# Design review of a minibinder against Darcynin

The target was Darcynin, a protein from Alphaproteobacteria, and the sequence used may represent a single domain of it. The site lay mainly along one helix and the loop after it, where alanines and larger hydrophobic residues were flanked by acidic side chains.

Target sequence: MTWTIFVTLRATPQWLQQTPQDRETIAAACLAEVMVDDRVTMRFFDAEAFSGVCSDVAVFETTDMVAYYFTMERLRNTALISAPYFEIVAIIPALENGFRLFRRAEQERAA

Starting sequence of the 85-residue minibinder: SLKKLNKELSKLIKEVERVVEEMKAKGQLEKDKSAEKLRKNLNAAKVLVRYDEDTGTYKASDEISAKVLIKMLRKALKKFRKDNG

In silico complex, binder last:
Amino acid sequence: MTWTIFVTLRATPQWLQQTPQDRETIAAACLAEVMVDDRVTMRFFDAEAFSGVCSDVAVFETTDMVAYYFTMERLRNTALISAPYFEIVAIIPALENGFRLFRRAEQERAA
Amino acid sequence: SLKKLNKELSKLIKEVERVVEEMKAKGQLEKDKSAEKLRKNLNAAKVLVRYDEDTGTYKASDEISAKVLIKMLRKALKKFRKDNG
């Protein structure tokens, strides 16, 4: 069962003061320390132009929520959070088609 | 150009993938410090690039990203090869 976790982020002034090259270098170095468990994947989305509440969204996918939790602990230990370069605004865990999965499980239980 | 840099980057990512998979298959990945660094840098690169399914290649969004990632992966691969002959 795959979880999708939407982590909304707000870029800080400290991040916004970095050059594009420094931002890329910092992100690559920090992500190398975070994304060490191949049971967890991440995609990153720019949201600044569309949202008044966050600048970016990190989307994690995993079948193992404990692996996700450890990944987030590693993230908090990097400059991305500690400098701080980003603040975590919200964490929204979700199941793709979760209601359809529930219906299937209810049908199998009743059989 | 970005197109040329992305060809280079994609080739490099695939080479690093092969090296990491070989070390994993040998059971040596976690025991070799330079191989583990290479795996970590590969994972970071794969978050920062897009995979183009039509061409089967990895693409950075701009020249700055491509250059930073190429430099990072080349440095880690060079260190691995020095350590492992």
């Amino acid at each position: 069962m795959t979880w999708t976790i939407f982590v909304t982020l707000r870029a800080t002034p400290q991040w916004l003061q970095q050059t594009p090259q420094d931002r890329e270098t910092i992100a690559a170095a920090c992500l190398a320390e975070v994304m060490v468990d191949d049971r967890v994947t991440m995609r990153f989305f720019d949201a600044e132009a569309f949202s008044g509440v966050c600048s970016d969204v990190a989307v994690f996918e995993t079948t193992d929520m404990v692996a996700y939790y450890f990944t987030m602990e590693r993230l908090r230990n990097t400059a991305l959070i500690s400098a701080p370069y980003f603040e975590i605004v919200a964490i929204i865990p979700a199941l793709e088609n979760g209601f359809r999965l529930f219906r299937r499980a209810e049908q199998e239980r009743a059989a | 150009s970005l197109k040329k840099l992305n060809k280079e980057l994609s080739k490099l990512i695939k080479e690093v993938e092969r090296v990491v998979e070989e070390m994993k298959a040998k059971g040596q990945l976690e025991k070799d410090k330079s191989a583990e660094k290479l795996r970590k840098n590969l994972n970071a690169a794969k978050v920062l690039v897009r995979y183009d399914e039509d061409t089967g290649t990895y693409k950075a969004s701009d020249e700055i990203s491509a250059k930073v990632l190429i430099k990072m992966l080349r440095k880690a691969l060079k260190k691995f090869r020095k350590d492992n002959g």

Every structure and binding outcome described here was computed, and none was measured.

In the starting model, binder helix 2 lay across target Ala28, Leu31 and Ala32 and reached the loop at Met35 and Val36. Binder helix 3 covered the target helix from Pro20 to Ala28. Each design was made from the best one so far, called the reference, and compared with it. The starting design was the first reference, and all substitutions were in the binder.

1. Asn41Thr + Thr57Leu changed a helix 2 asparagine that only grazed target Ala32 and a strand 2 threonine with no lasting target contact. Predicted affinity decreased, and the pair was dropped. Thr41 grazed Ala32 as before and Leu57 did not engage the target, so the contacts did not explain the loss.

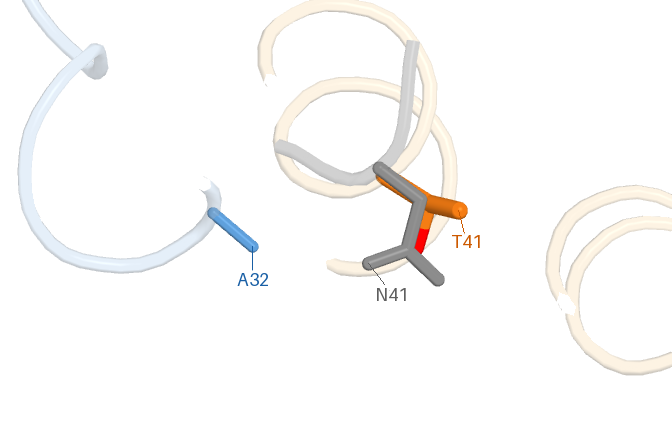
Asn41Thr is shown beside target Ala32, with the old side chain in gray, the new one in orange and the target residue in blue. Only one of the repeated predictions is pictured each time, with dashes for its possible hydrogen bonds; the description keeps to bonds found in a majority of the models.

2. Lys40Trp + Leu48Thr altered two helix 2 residues. Lys40 had rested against target Ala32 and Val36 and formed a salt bridge with Glu33, while Leu48 had covered target Ala28 and Leu31. The pair was predicted to diminish binding greatly and was not kept. The binder could no longer be placed reliably on the target. A bulky indole may have crowded the interface, or the shorter, more polar threonine may have left a hydrophobic patch poorly covered.

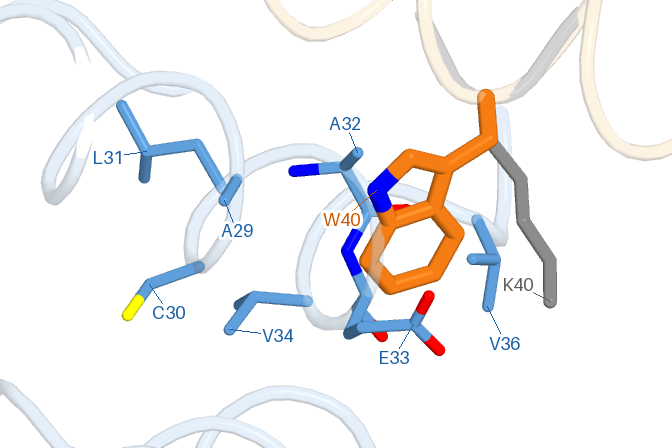
Lys40Trp is overlaid on the reference pose, with target residues Ala29 to Val34 and Val36.

3. Leu48Phe + Val68Tyr put aromatic rings in place of the leucine over target Ala28 and Leu31 and the helix 3 valine against target Glu24. Predicted affinity decreased sharply, leaving the reference unchanged. No dependable binding geometry emerged. Closely packed helices may have had too little room for one or both rigid rings.

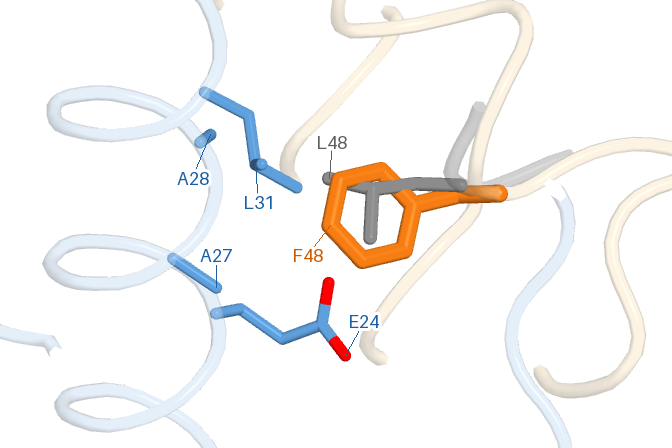
Leu48Phe is shown with target Glu24, Ala27, Ala28 and Leu31.

4. Ala44Trp + Leu48Gln changed neighboring turns of helix 2. Both original residues had touched target Ala28 and Leu31, and Ala44 had also met Ala32. A large decrease in predicted affinity followed, and the design was set aside. Its position on the target was uncertain. Tryptophan plausibly overfilled a space suited to a methyl group, and glutamine would have brought an amide to a nonpolar surface, but their effects could not be separated.

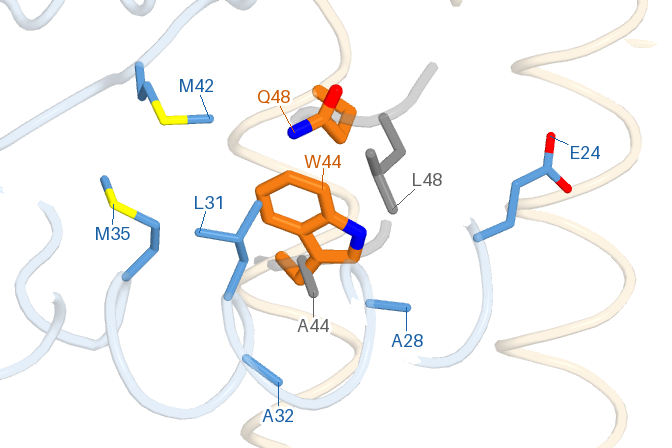
Ala44Trp + Leu48Gln is shown with target residues including Ala28, Leu31, Ala32 and Met35.

5. Lys24Leu + Ile64Arg replaced a helix 1 lysine that formed a salt bridge with target Asp38 and a helix 3 isoleucine that lay against target Pro20 and Gln21. This was predicted to diminish binding severely, so the reference stood. The modelled complex was too uncertain to show new contacts. Leucine could not have kept the salt bridge, and charged arginine was probably a poor partner for the proline ring. Either could have caused the loss.

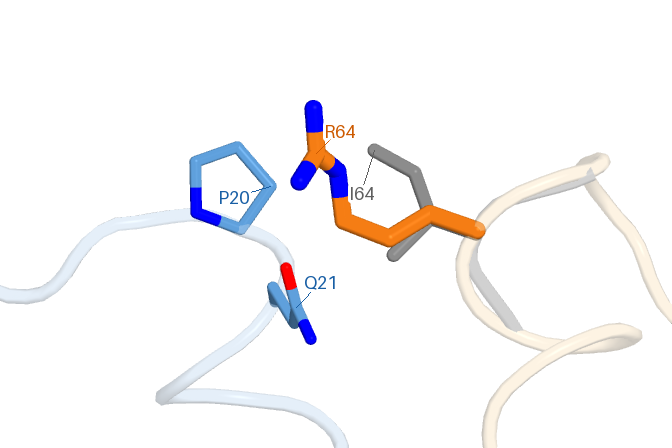
Ile64Arg is overlaid on the reference pose beside target Pro20 and Gln21.

6. Ala44Ser + Leu48Ala added a hydroxyl to one residue and shortened the other in the pair covering target Ala28, Leu31 and Ala32. Predicted affinity decreased steeply, and neither substitution was retained. There was no reliable bound arrangement to inspect. Since this design reduced the overall bulk, crowding seemed an incomplete explanation for the sensitivity of this patch, which probably also needed close nonpolar contact.

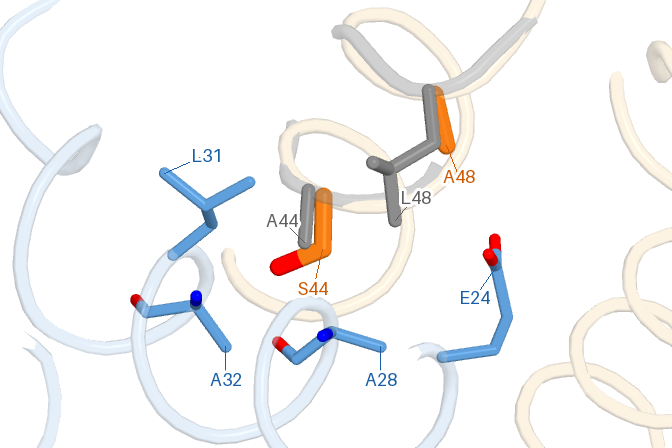
Ala44Ser + Leu48Ala is overlaid on the reference pose with target Glu24, Ala28, Leu31 and Ala32.

7. Ser65Gln + Met72Val changed helix 3, where Ser65 had touched and hydrogen-bonded to target Glu24 and Met72 had reached target Ala28. Predicted affinity was essentially unchanged, and the reference was retained. Gln65 preserved the interactions with Glu24, while Val72 made no stable contact and binder Ala44 also lost touch with Ala28. The methionine contact therefore appeared dispensable, unless the glutamine had compensated for it.

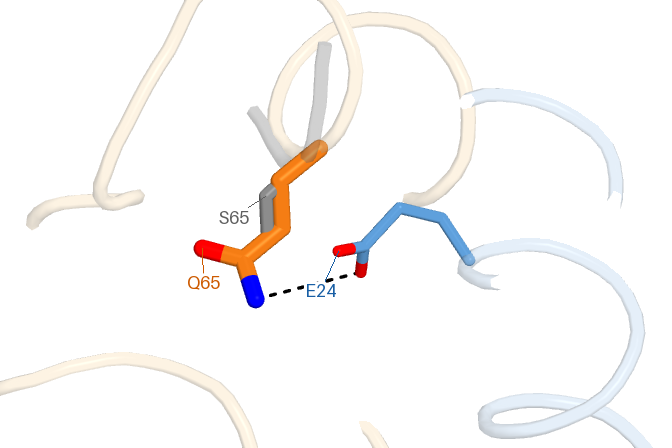
Ser65Gln is shown next to target Glu24.

8. Val47Ile + Arg50Phe enlarged a helix 2 valine that touched target Leu31 and replaced a strand 1 arginine with no persistent target contact. The pair was predicted to boost binding, and this design became the reference. Ile47 contacted target Met35 and Met42 in place of Leu31, and binder Asn43 gained a hydrogen bond to target Asp38. The extra carbon probably helped position 47 reach the methionines. Phe50 did not engage the target, although an indirect contribution remained possible.

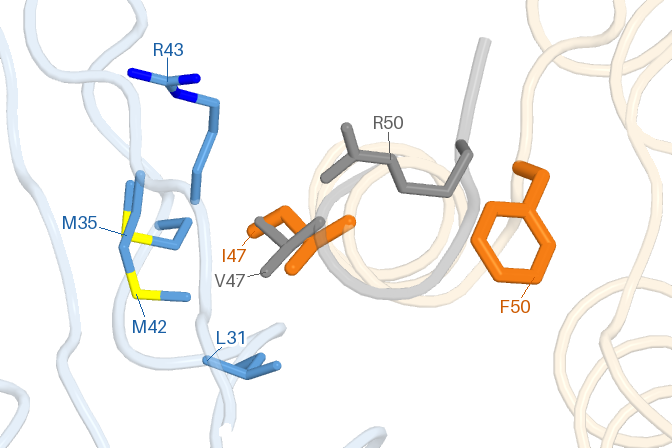
Val47Ile + Arg50Phe is shown with target Leu31, Met35, Met42 and Arg43.

9. Ile64Asp + Ser65Thr changed the helix 3 isoleucine beside target Pro20 and Gln21 and the serine bonded to target Glu24. Predicted affinity decreased, and the design was not carried forward. Asp64 touched Gln21 but no longer Pro20, Thr65 kept the interactions with Glu24, and binder Ile47 picked up target Leu31. Aspartate was the likelier cause, since it gave up hydrophobic contact and put a negative charge near Glu24.

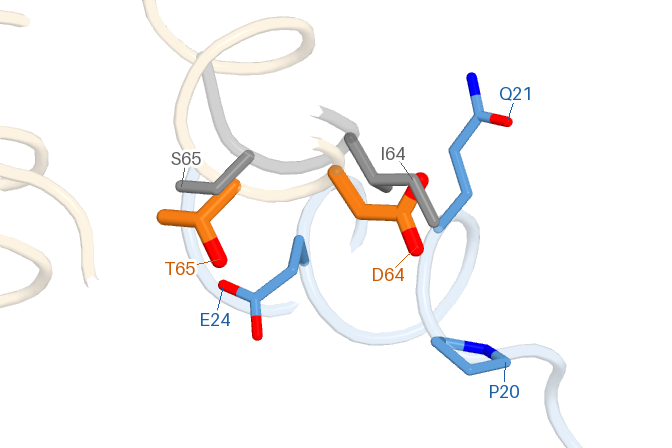
Ile64Asp + Ser65Thr is shown with target Pro20, Gln21 and Glu24.

10. Lys40Arg + Asn43His altered the part of helix 2 facing the target loop. Lys40 had contacted target Ala32, Glu33 and Val36, and Asn43 had hydrogen-bonded to the target's Met35 backbone and to Asp38. The substitutions were predicted to diminish binding greatly and were discarded. Arg40 retained the salt bridge to Glu33 but no longer packed against it, and binder Ile47 gained target Leu31. His43 kept the backbone bond but lost Asp38, suggesting that its ring could not reproduce the bridging geometry of the asparagine amide.

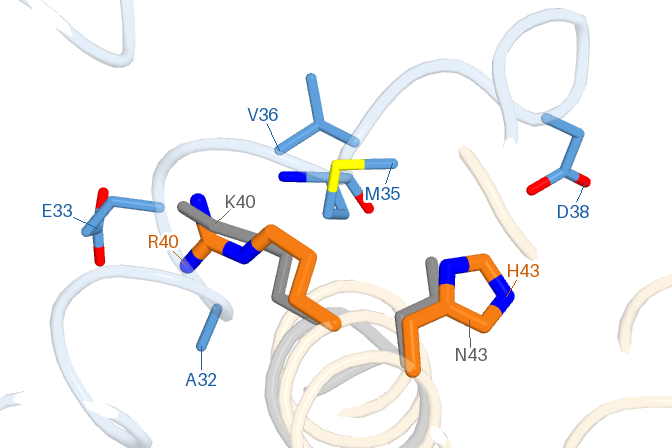
Lys40Arg + Asn43His is shown with target Ala32, Glu33, Met35, Val36 and Asp38.

11. Lys40Glu + Leu48Glu placed acids where lysine had paired with target Glu33 and leucine had covered target Ala28 and Leu31. The decrease in predicted affinity was large, and the reference stayed. No trustworthy placement of the binder was found. Glu40 may have been repelled by Glu33, and burying Glu48 against nonpolar residues would have carried a high cost in lost hydration.

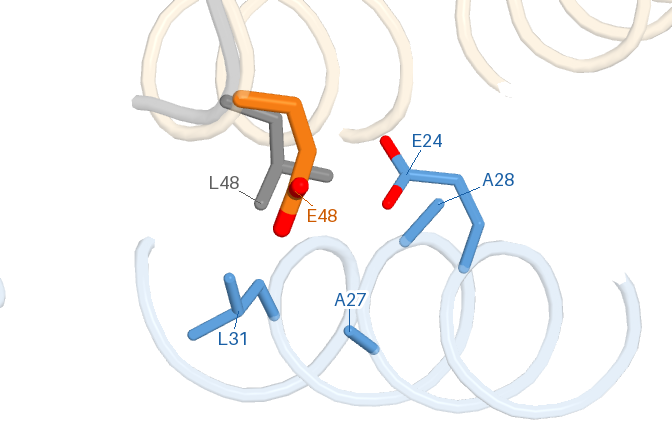
Leu48Glu is overlaid on the reference pose with target Glu24, Ala27, Ala28 and Leu31.

12. Lys40Arg + Asn43Met replaced the lysine paired with target Glu33 and the asparagine linking target Met35 and Asp38. This combination was predicted to diminish binding and was dropped. Arg40 stayed against target Ala32 and Val36 but exchanged the salt bridge for a hydrogen bond to the Ala32 backbone. Met43 merely brushed Met35, and binder Ile47 again reached target Leu31. Losing the asparagine's hydrogen bonds was a plausible cause, but Arg40 was also present in design 10 and could have contributed to both losses.

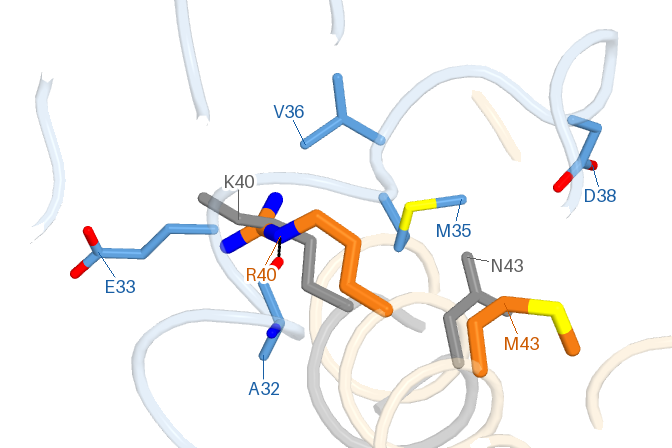
Lys40Arg + Asn43Met is shown with target Ala32, Glu33, Met35, Val36 and Asp38.

13. Asn43His + Leu48Val changed the asparagine bonded to the target loop and shortened the leucine over target Ala28 and Leu31. Predicted affinity decreased greatly, so the reference was kept. The binding geometry became uncertain. Because His43 had allowed a defined complex in design 10, suspicion fell on valine, which was hydrophobic but perhaps too short to reach the patch.

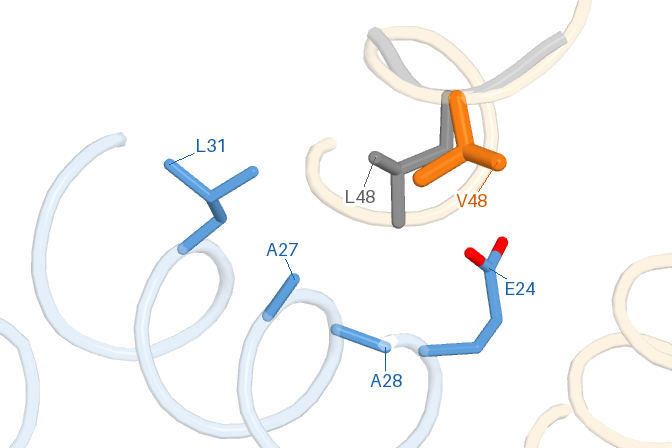
Leu48Val is overlaid on the reference pose with target Glu24, Ala27, Ala28 and Leu31.

14. Glu22Ala + Lys40Gly trimmed a helix 1 glutamate with no lasting target contact and removed the side chain that met target Ala32, Glu33 and Val36. Predicted affinity increased, making this the new reference. Gly40 only skimmed target Leu31, Ala32, Met35 and Val36. Binder Arg39 now lay against target Asp38, while Ile47 lost target Met35. The Glu33 salt bridge was evidently not essential in the model. Removing bulk may have let helix 2 settle more comfortably against the loop, though Ala22 could also have helped by favoring a helix.

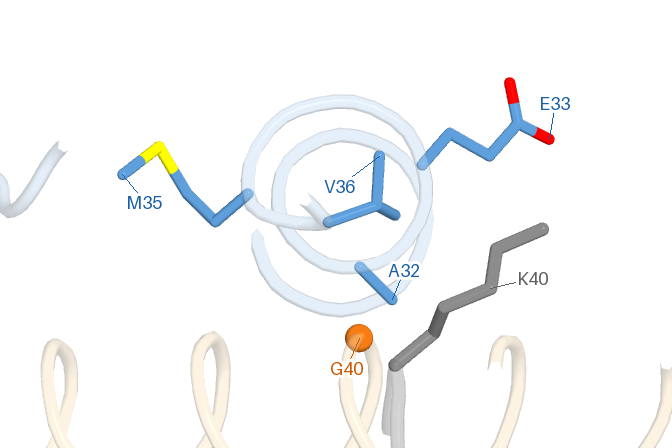
Lys40Gly is shown with target Ala32, Glu33, Met35 and Val36.

15. Glu36Val + Ser65Ala replaced a helix 2 glutamate without a stable target contact and the helix 3 serine hydrogen-bonded to target Glu24. Together they were predicted to boost binding, and the design became the reference. Binder Val36 made a new hydrophobic contact with the target's own Val36, while Ala65 stayed against Glu24 without the hydrogen bond. The gain may have come from the added contact, from removing a negative charge near an acidic loop, or from alanine's preference for helices.

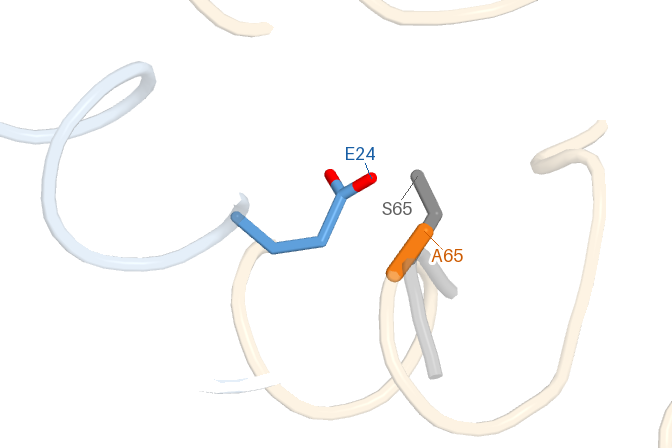
Ser65Ala is shown next to target Glu24.

16. Asn41Thr + Val68Met changed the helix 2 asparagine that grazed target Ala32 and the helix 3 valine that lay against target Glu24 and Thr25. Predicted affinity decreased, and the pair was not adopted. Thr41 still only grazed Ala32. Met68 added target Ala28 and binder Leu48 added target Ala27, but binder Ile64 lost target Pro20. The longer methionine may have shifted helix 3, although Asn41Thr had also accompanied the decrease in design 1.

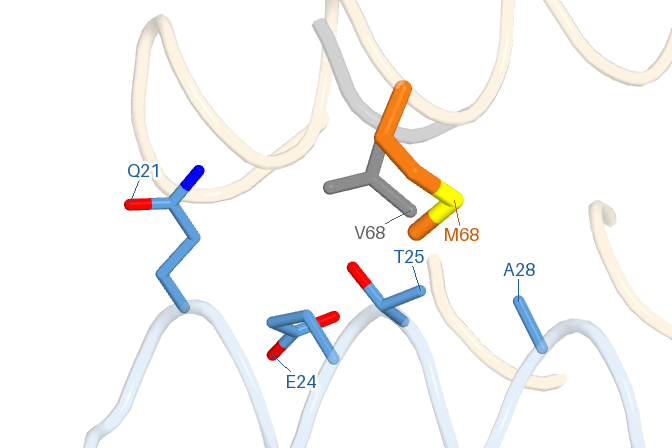
Val68Met is shown with target Gln21, Glu24, Thr25 and Ala28.

Design 15 was the best overall, carrying Glu22Ala + Glu36Val + Lys40Gly + Val47Ile + Arg50Phe + Ser65Ala. Its predicted affinity was far higher than that of the starting design, and its interface was modelled with confidence.

Final sequence: SLKKLNKELSKLIKEVERVVEAMKAKGQLEKDKSAVKLRGNLNAAKILVFYDEDTGTYKASDEIAAKVLIKMLRKALKKFRKDNG

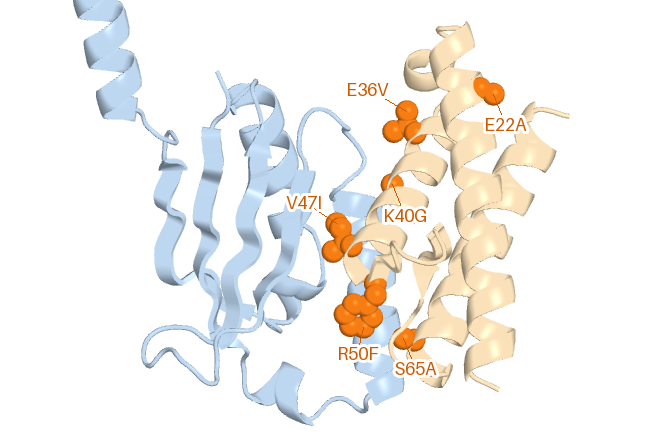
The whole final complex is shown with the target in pale blue, the binder in pale orange and the side chains that differ from the start as orange spheres.

The predictions favored a closely fitted nonpolar center, with binder Ala44 and Leu48 over target Ala28, Leu31 and Ala32. Every design that replaced Leu48 lost its defined binding geometry, although each also carried a second substitution. Around this center, the favored binder residues were aliphatic: Val36 against target Val36, Ile47 against Met42, Ile64 against Pro20 and Gln21, and Val68 against Glu24 and Thr25. Binder positions 65 and 72 appeared more tolerant, and alanine served at 65 without a hydrogen bond.

At the target loop, the predictions favored specific polar contacts. Binder Asn43 bonded to the target's Met35 backbone and Asp38, and binder Arg39 bonded to the target's Val36 backbone and formed a salt bridge with Asp38. Nearby, glycine at binder position 40 was the only replacement there to accompany a gain. The predictions disfavored designs with aromatic bulk at binder positions 40, 44, 48 or 68, charge at 48 or 64, a shorter or polar residue at 48, or histidine or methionine in place of Asn43.